# Tuning a helical minibinder against a Nudix hydrolase

The target is a Nudix hydrolase domain-containing protein from the Parcubacteria group: MPSKNSKKVICHDIDGKTYEFDSSELRFRPSVYGILIKDNKILLSPQWDGYDFPGGGMELHETVHEGLVREFLEETGFTVQPQQLIACESSFFYPKYSKLSTQPANTVLIYYTVTLVKGRLSTDGFDETEKAYAKIAEWIDLDKIEALKFLNPVDSVAIIHKALTLTKASA

The starting design was an 83-residue, three-helix minibinder: MTEREKQFAFYVLRKLKRAIKRIQRQLELYPYALSEEEKLKKKTLIEYYKKIADLAEYILEQGKITKEQKKKLEKVVKEGFGQ

Backbone model:
């Protein structure tokens, strides 16, 4: 017999619609994101219809820092050094349309400040035609972030402001 | 083809290439942690993503996108690229 005191969890699909699940149906999905600020600009990952921070899901064998460095490099071409934890957030997600698994997830979103190592944007894998469309990552003026649409479940502007507070002592 | 449509096709292509690489890595790293059903789903998804990536490359080469082609690209976005 299932638990008589099971917890109910509300999860959101990609369209923002809510669904109720029993807590026993969920899995954890940790993900890591980097906030790279330089010269009054932030590096963002363009998504369709908006922006997110560079990052993504961790692999089972990775530490938080290893996953962040790998995801940041793969997404932006920059090699970064993780610095300070900004926030650790929860988001309950229902991948309703997934072809792999529709299991709802307790997504754990971990945000770090990062600094640019002497790496450069890699052009490996891009031909000359693709360079014209290689807006893989965009430097956005910090004065314009409040006008941006962020495609994530967190208060992205607040995260950026926390990052600025954490790094101002080193500037 | 509009600039926004070009950006969308490139976005989908980039995300699909990354998804294929990620799924292949998982198949290589965790062969005993995945059931045969999970392995089949991942392999099937890789082949599907390769076809949609080829479509995105074709669209970018031709400089034209049909409504039907755009819907195919939108579908993989909604599916979450296997994440």
């Amino acid at each position: 017999m299932p638990s008589k005191n099971s917890k109910k969890v509300i999860c959101h699909d990609i369209d923002g619609k809510t669904y109720e699940f029993d807590s026993s149906e969920l899995r954890f999905r940790p993900s890591v994101y980097g906030i790279l600020i330089k010269d009054n600009k932030i590096l963002l990952s363009p998504q369709w219809d908006g922006y997110d921070f560079p990052g993504g899901g961790m692999e089972l064998h990775e530490t938080v820092h290893e996953g962040l460095v790998r995801e940041f490099l793969e997404e932006t071409g920059f090699t970064v050094q993780p610095q300070q934890l900004i926030a650790c957030e929860s988001s309950f997600f229902y991948p309703k349309y997934s072809k792999l698994s529709t299991q709802p997830a307790n997504t754990v979103l971990i945000y770090y400040t990062v600094t640019l190592v002497k790496g450069r944007l890699s052009t490996d894998g891009f031909d000359e035609t693709e360079k014209a469309y290689a807006k893989i990552a965009e430097w956005i003026d910090l004065d314009k972030i409040e006008a941006l649409k962020f495609l994530n479940p967190v208060d992205s502007v607040a995260i950026i402001h926390k990052a600025l507070t954490l790094t101002k002592a080193s500037a | 083809m509009t600039e926004r449509e070009k950006q969308f096709a490139f976005y989908v292509l980039r995300k699909l290439k990354r998804a294929i690489k990620r799924i292949q890595r998982q198949l290589e790293l965790y062969p005993y942690a995945l059931s045969e059903e999970e392995k089949l789903k991942k392999k099937t998804l890789i082949e599907y993503y390769k076809k949609i990536a080829d479509l995105a490359e074709y669209i970018l080469e031709q400089g034209k996108i049909t409504k039907e082609q755009k819907k195919k690209l939108e579908k993989v976005v909604k599916e979450g690229f296997g994440q």

The binder's first helix lay across a varied stretch of the target, running from Trp48 and Tyr133 to an acidic patch of Glu59, Glu71, Glu74 and Glu75. The following loop reached the target's Leu60 and His61, while the second and third helices met the target loop spanning Tyr97 to Leu100.

All structures and outcomes here come from a structural model, so they are plausible predictions that no experiment has checked. In each round, a script mutated the incumbent, meaning the best binder so far, and the variant was compared with it.

## The first helix and its surroundings

Round 1 changed glutamine 7 to arginine, leucine 16 to isoleucine, arginine 25 to asparagine and glutamate 79 to lysine. Gln7 had grazed the target's Trp48 and Lys135, and Leu16 had no lasting contact. Arg25 had formed salt bridges with the target's Glu59 and Glu74, and Glu79 had rested on its Tyr97 and Lys99. The variant ranked far worse. The model could not place it reliably, leaving no contacts to interpret and no way to divide the blame.

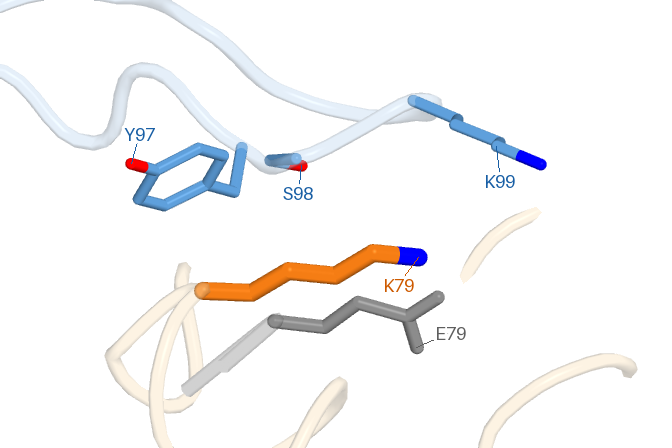
Glutamate 79 to lysine beside the target's Tyr97, Ser98 and Lys99, with the old side chain gray, the new one orange and target residues blue. Here and below, any dashes link polar atoms that lie close in one sampled model; a bond that most other predictions lack is treated as absent in the text.

Round 2 turned arginine 4, which leaned on the target's Trp48, into asparagine. The ranking hardly moved. The shorter side chain only brushed Trp48, suggesting that this contact contributed little.

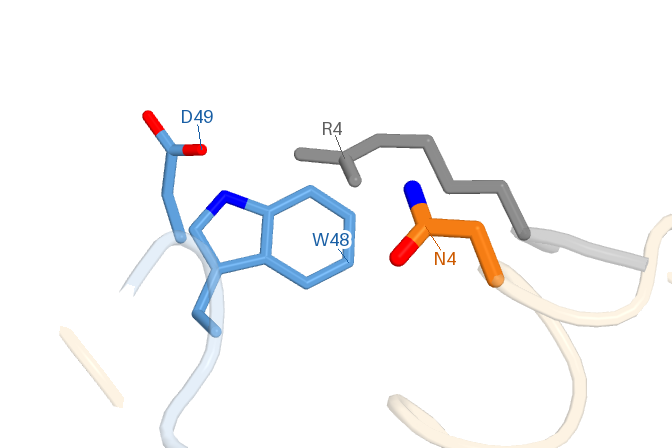
Arginine 4 to asparagine, with the target's Trp48 and Asp49.

Round 3 changed glutamine 7, at the fringe of the target's Trp48 and Lys135, to glutamate. Predicted affinity held steady. Glu7 settled against the target's Trp48 and Tyr133, but the extra contact brought no evident benefit, and the starting design stayed in place.

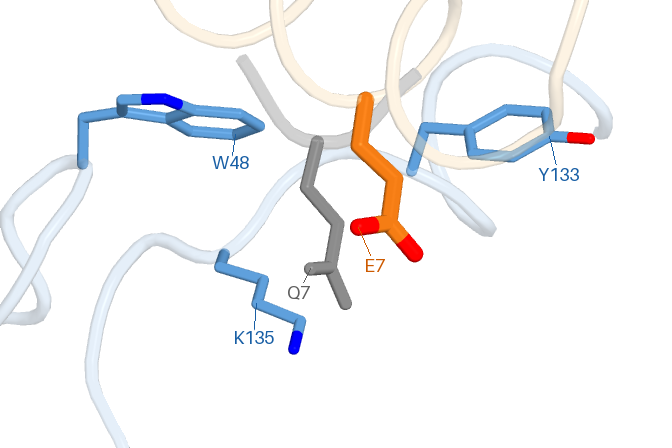
Glutamine 7 to glutamate, near the target's Trp48, Tyr133 and Lys135.

## The acidic patch

Round 4 changed arginine 25 to isoleucine. The arginine had paired with the target's Glu59 and Glu74, despite the like charge of its Arg70 nearby. This mutation was disfavored by the calculation. Ile25 found no stable partner, and the binder's Tyr30 lost its hydrogen bond to the backbone of the target's Leu60. A short hydrocarbon cannot replace a long, positive side chain between carboxylates, which probably explains the cost when nothing else is changed.

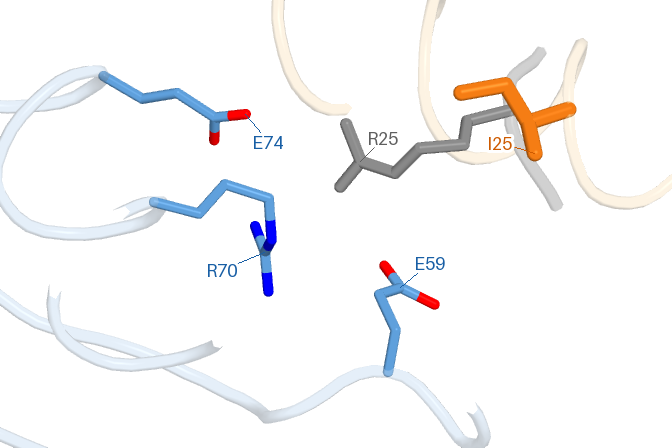
Arginine 25 to isoleucine, facing the target's Glu59, Arg70 and Glu74.

Round 5 combined arginine 4 to methionine, arginine 25 to methionine, glutamate 79 to histidine and glutamine 83 to aspartate. On the target, these positions had respectively touched Trp48, bridged Glu59 and Glu74, rested on Tyr97 and Lys99, and skimmed Arg29 and Ser98. Predicted affinity fell sharply. Met4 scarcely reached the target's Trp48, Met25 lay against its Glu59, and His79 shifted to its Ser98. Asp83 gained a salt bridge to the target's Arg29, but the binder's Lys78 lost one to Asp15. The lost charge pairs may have outweighed the new ones, though no mutation can be singled out.

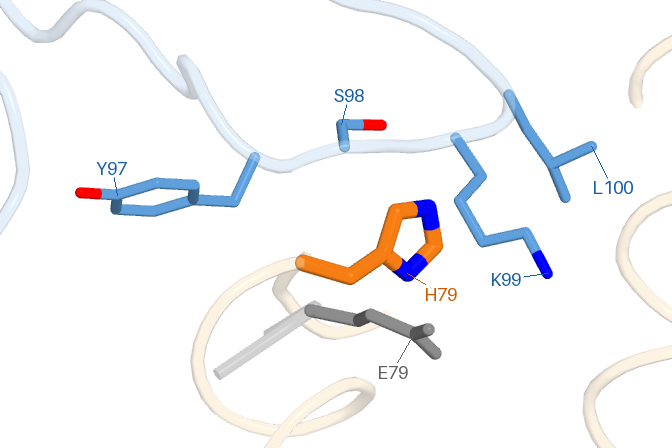
Glutamate 79 to histidine, alongside target residues Tyr97 through Leu100.

Round 6 changed phenylalanine 8 to leucine, phenylalanine 10 to tryptophan, arginine 25 to threonine and glutamine 83 to arginine. The phenylalanines had sat on the target's Trp48 and Tyr133 respectively, Arg25 had its glutamate partners, and Gln83 was only loosely engaged. The variant ranked about level and was not kept. Leu8 still met the target's Trp48, and Trp10 covered its Glu130 and Tyr133. Thr25 made no lasting contact, while Arg83 took over the target's Glu71 from the binder's Arg18. Losing Arg25 was thus tolerable here, perhaps because the other mutations compensated.

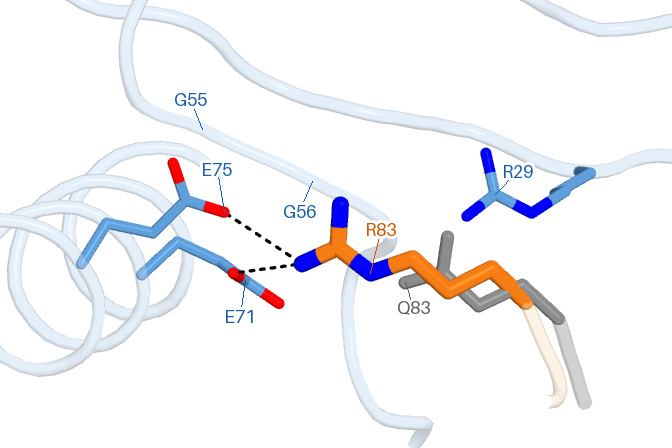
Glutamine 83 to arginine, with the target's Arg29, Glu71 and Glu75.

## Around the target's Thr129 and Glu130

Round 7 changed leucine 13, which just reached the target's Glu130, to phenylalanine. The variant outperformed the starting design in silico and became the incumbent. Phe13 lay against the target's Thr129, and the binder's Phe10 gained contact with Ile136, although Arg4 left Trp48. The larger, flat ring probably covered surface that leucine could not reach.

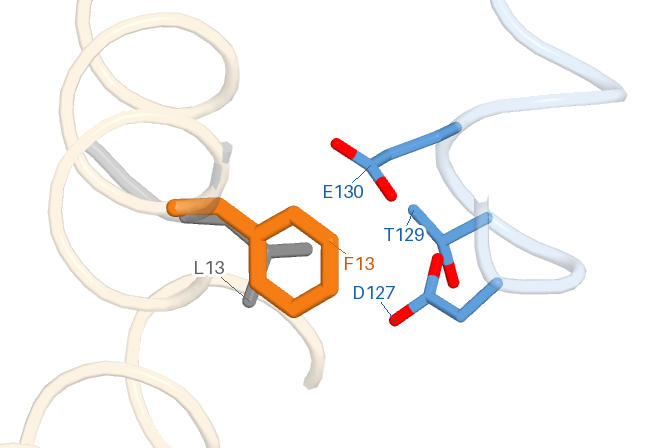
Leucine 13 to phenylalanine, by the target's Asp127, Thr129 and Glu130.

Round 8 changed arginine 14 to serine. In the incumbent, this arginine hydrogen-bonded to the backbone of the target's Glu74 and Glu75, formed a salt bridge with its Glu130, and lay against its Glu75, Phe126 and Ile136. The mutation was expected to reduce affinity. Ser14 retained only Ile136, and the binder's distant Tyr30 lost its hydrogen bonds to the target's His61. Arginine's reach and multiple hydrogen-bond donors apparently tied together parts of the site that a small residue could not span.

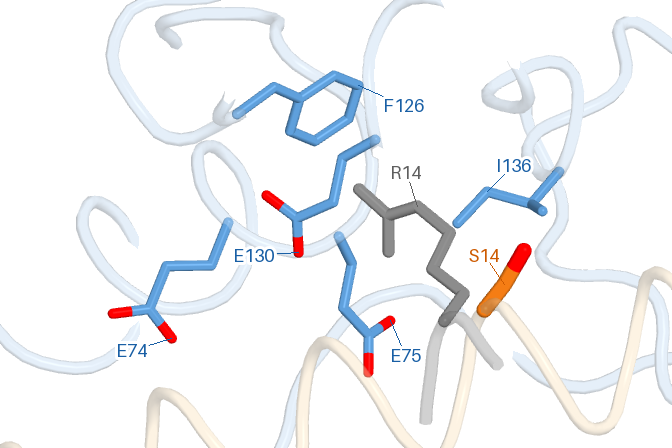
Arginine 14 to serine, among the target's Glu74, Glu75, Phe126, Glu130 and Ile136.

Round 9 changed glutamine 7, now without a regular partner, to arginine. The calculation showed no preference. Arg7 made only glancing contacts around the target's Trp48, Tyr51 and Glu138, apparently too loose to matter.

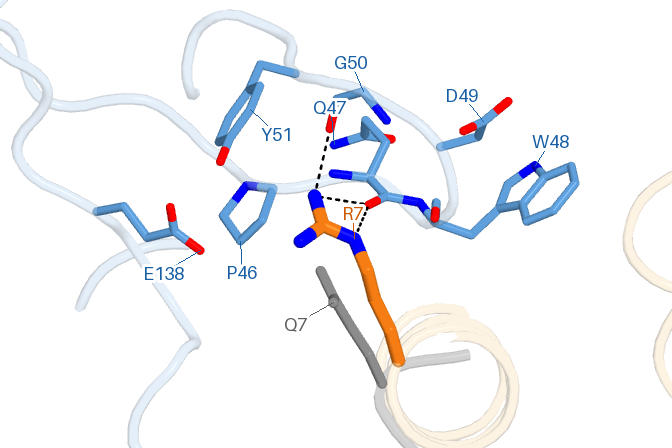
Glutamine 7 to arginine, near the target's Trp48, Tyr51 and Glu138.

## The target's Tyr97 loop and the wider interface

Round 10 changed leucine 29 to isoleucine, leucine 45 to phenylalanine, leucine 60 to glutamate and lysine 78 to leucine. Leu29 had brushed the target's His61, Leu45 had sat on its Lys99 and Leu100, and the binder's Leu60 had no steady partner. Lys78 had bridged to the target's Asp15 while resting on Tyr97. The set underperformed badly in silico. Ile29 pressed on His61, Phe45 kept the same neighbors, Glu60 stayed unengaged, and Leu78 kept only Tyr97. The binder's Tyr11 also lost its hydrogen bond to the target's Gln47. Lost polar contacts are a possible cause, but the mutations were not separated.

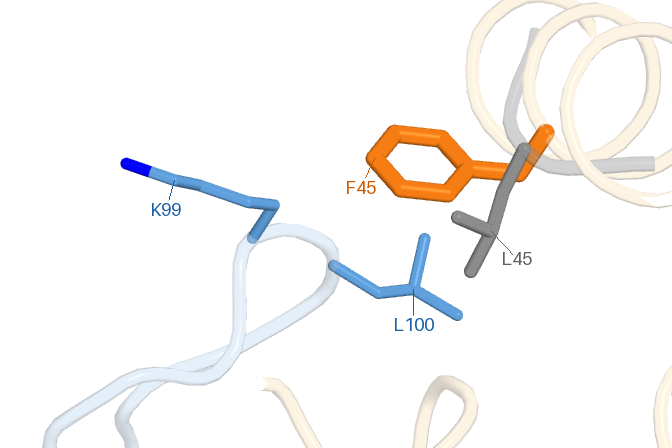
Leucine 45 to phenylalanine, against the target's Lys99 and Leu100.

Round 11 changed phenylalanine 13 to tyrosine, arginine 14 to glycine, lysine 41 to glutamate and glutamate 79 to aspartate. Phe13 had covered the target's Thr129, Arg14 had held the network described above, Lys41 had grazed the target's Leu100, and Glu79 had rested on its Tyr97 and Lys99. The calculation strongly disfavored the variant and gave no trustworthy binding arrangement. Gly14 is a reasonable suspect, given round 8 and glycine's tendency to destabilize helices, but the others may have contributed.

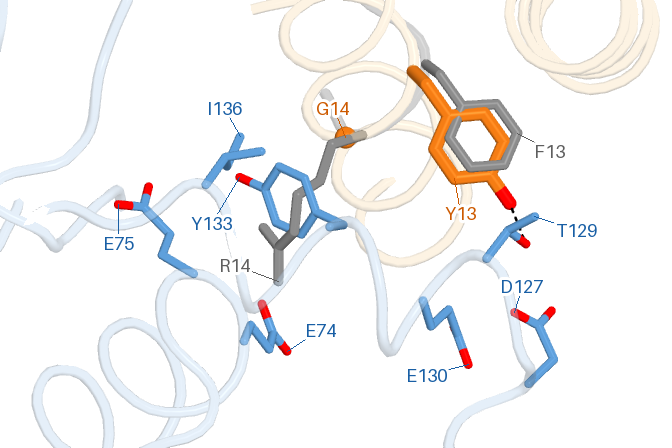
Arginine 14 to glycine and phenylalanine 13 to tyrosine, with the target's Glu74, Glu75, Thr129 and Glu130.

Round 12 changed glutamate 79, lying on the target's Tyr97 and Lys99, to glutamine. Predicted affinity was essentially unchanged, and the incumbent stayed. Gln79 kept both contacts, suggesting that side-chain shape mattered more here than negative charge.

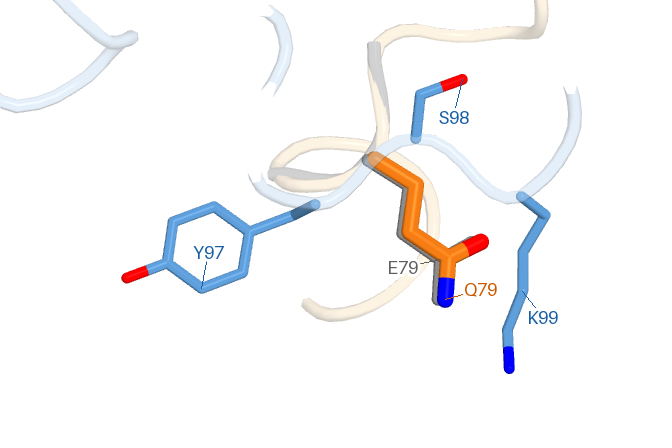
Glutamate 79 to glutamine, beside the target's Tyr97, Ser98 and Lys99.

Round 13 combined glutamine 7 to arginine, leucine 45 to valine, glutamate 79 to glutamine and glutamine 83 to glutamate. Gln7 had been unengaged, Leu45 and Glu79 had flanked the target's Lys99, and Gln83 had skimmed its Arg29 and Ser98. The variant ranked better and became the incumbent, carrying all four mutations alongside Phe13.

Arg7 now formed a salt bridge with the target's Glu138, despite nearby Lys135, and Glu83 formed one with its Arg29. Val45 and Gln79 preserved the old contacts, while the binder's Ile23 and Lys41 closed in on the target's Leu100. Since Arg7 and Gln79 had each been neutral alone, the gain may have come from Val45, Glu83 or the combination.

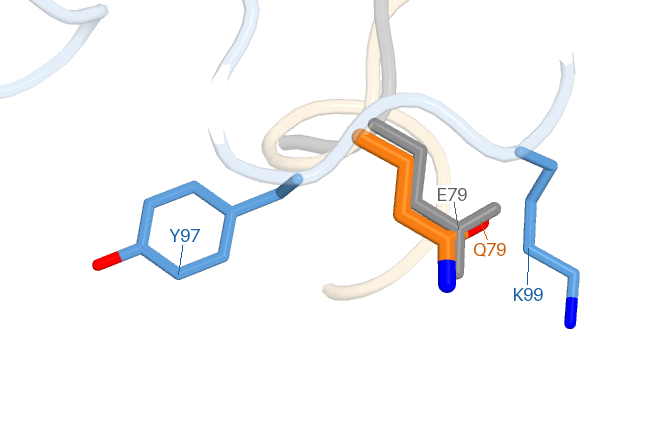
Glutamate 79 to glutamine, with the target's Tyr97 and Lys99.

## The target's acidic residues and His61 loop

Round 14 changed phenylalanine 10 to asparagine, arginine 18 to tyrosine, glutamate 57 to serine and lysine 78 to tryptophan. Phe10 had covered the target's Glu130, Tyr133 and Ile136, and Arg18 had bridged its Glu71 and Glu75. Glu57 had hydrogen-bonded to the target's Thr129, and Lys78 had engaged its Asp15 and Tyr97. Predicted affinity dropped steeply. On the target, Asn10 bonded to the Tyr133 backbone, Tyr18 lay on Glu74, and Trp78 touched Ile14 and Tyr97, while the binder's Ser57 lost contact. The binder's Arg14 and Lys17 lost salt bridges too. Together, the mutations probably gave up too much charge pairing and packing.

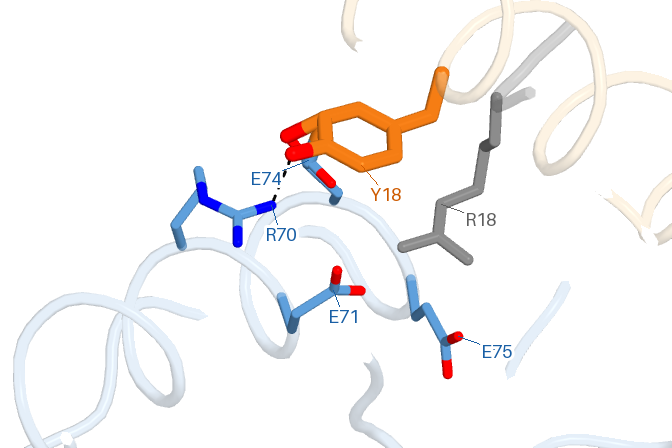
Arginine 18 to tyrosine, facing the target's Arg70, Glu71, Glu74 and Glu75.

Round 15 changed tyrosine 30 to leucine. The tyrosine had rested on the target's Leu60 and hydrogen-bonded to its His61 and to the backbone of both residues. The variant ranked worse. Leu30 held no steady contact, so this spot likely needed tyrosine's reach and hydroxyl, and hydrophobicity alone was insufficient.

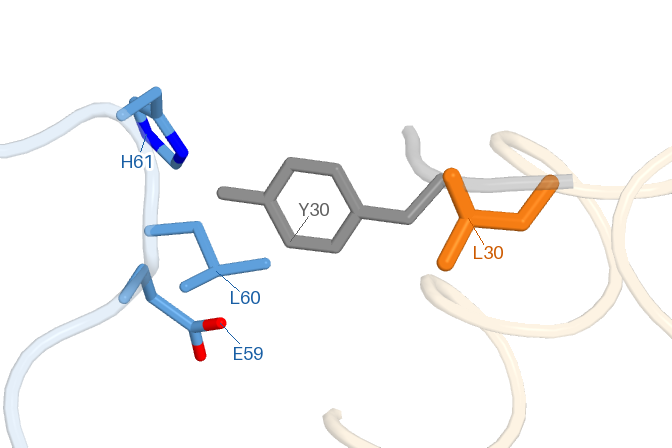
Tyrosine 30 to leucine, by the target's Glu59, Leu60 and His61.

## The whole interface

The best design overall came from round 13. It ranked better than the start and had a confidently predicted interface, with Arg7, Phe13, Val45, Gln79 and Glu83 as its new residues.

Its sequence: MTEREKRFAFYVFRKLKRAIKRIQRQLELYPYALSEEEKLKKKTVIEYYKKIADLAEYILEQGKITKEQKKKLEKVVKQGFGE

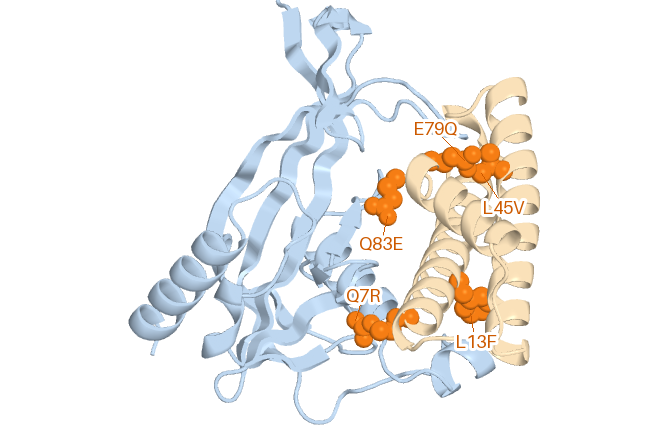
The final complex, with the target pale blue, the binder pale orange and side chains that differ from the start as orange spheres.

For this target, the predictions favor a first helix that combines long, positive side chains with aromatic packing. Single mutations support the binder's Arg14 between the target's Glu74, Glu75 and Glu130, Phe13 over its Thr129, and Tyr30 at its Leu60 and His61. They also support Arg25 near the target's Glu59 and Glu74, although one combination managed without it.

Evidence from grouped mutations more tentatively favors keeping the binder's Arg18 and Lys78 paired with target carboxylates, an aromatic ring at position 10, and a small hydrophobic residue at 45. Positions 4 and 7 appear forgiving, and 79 accepts glutamate or glutamine. The predictions discourage shortening Arg14, removing the hydrogen bonds of Tyr30, or trading salt bridges to the target's acidic residues for uncharged bulk.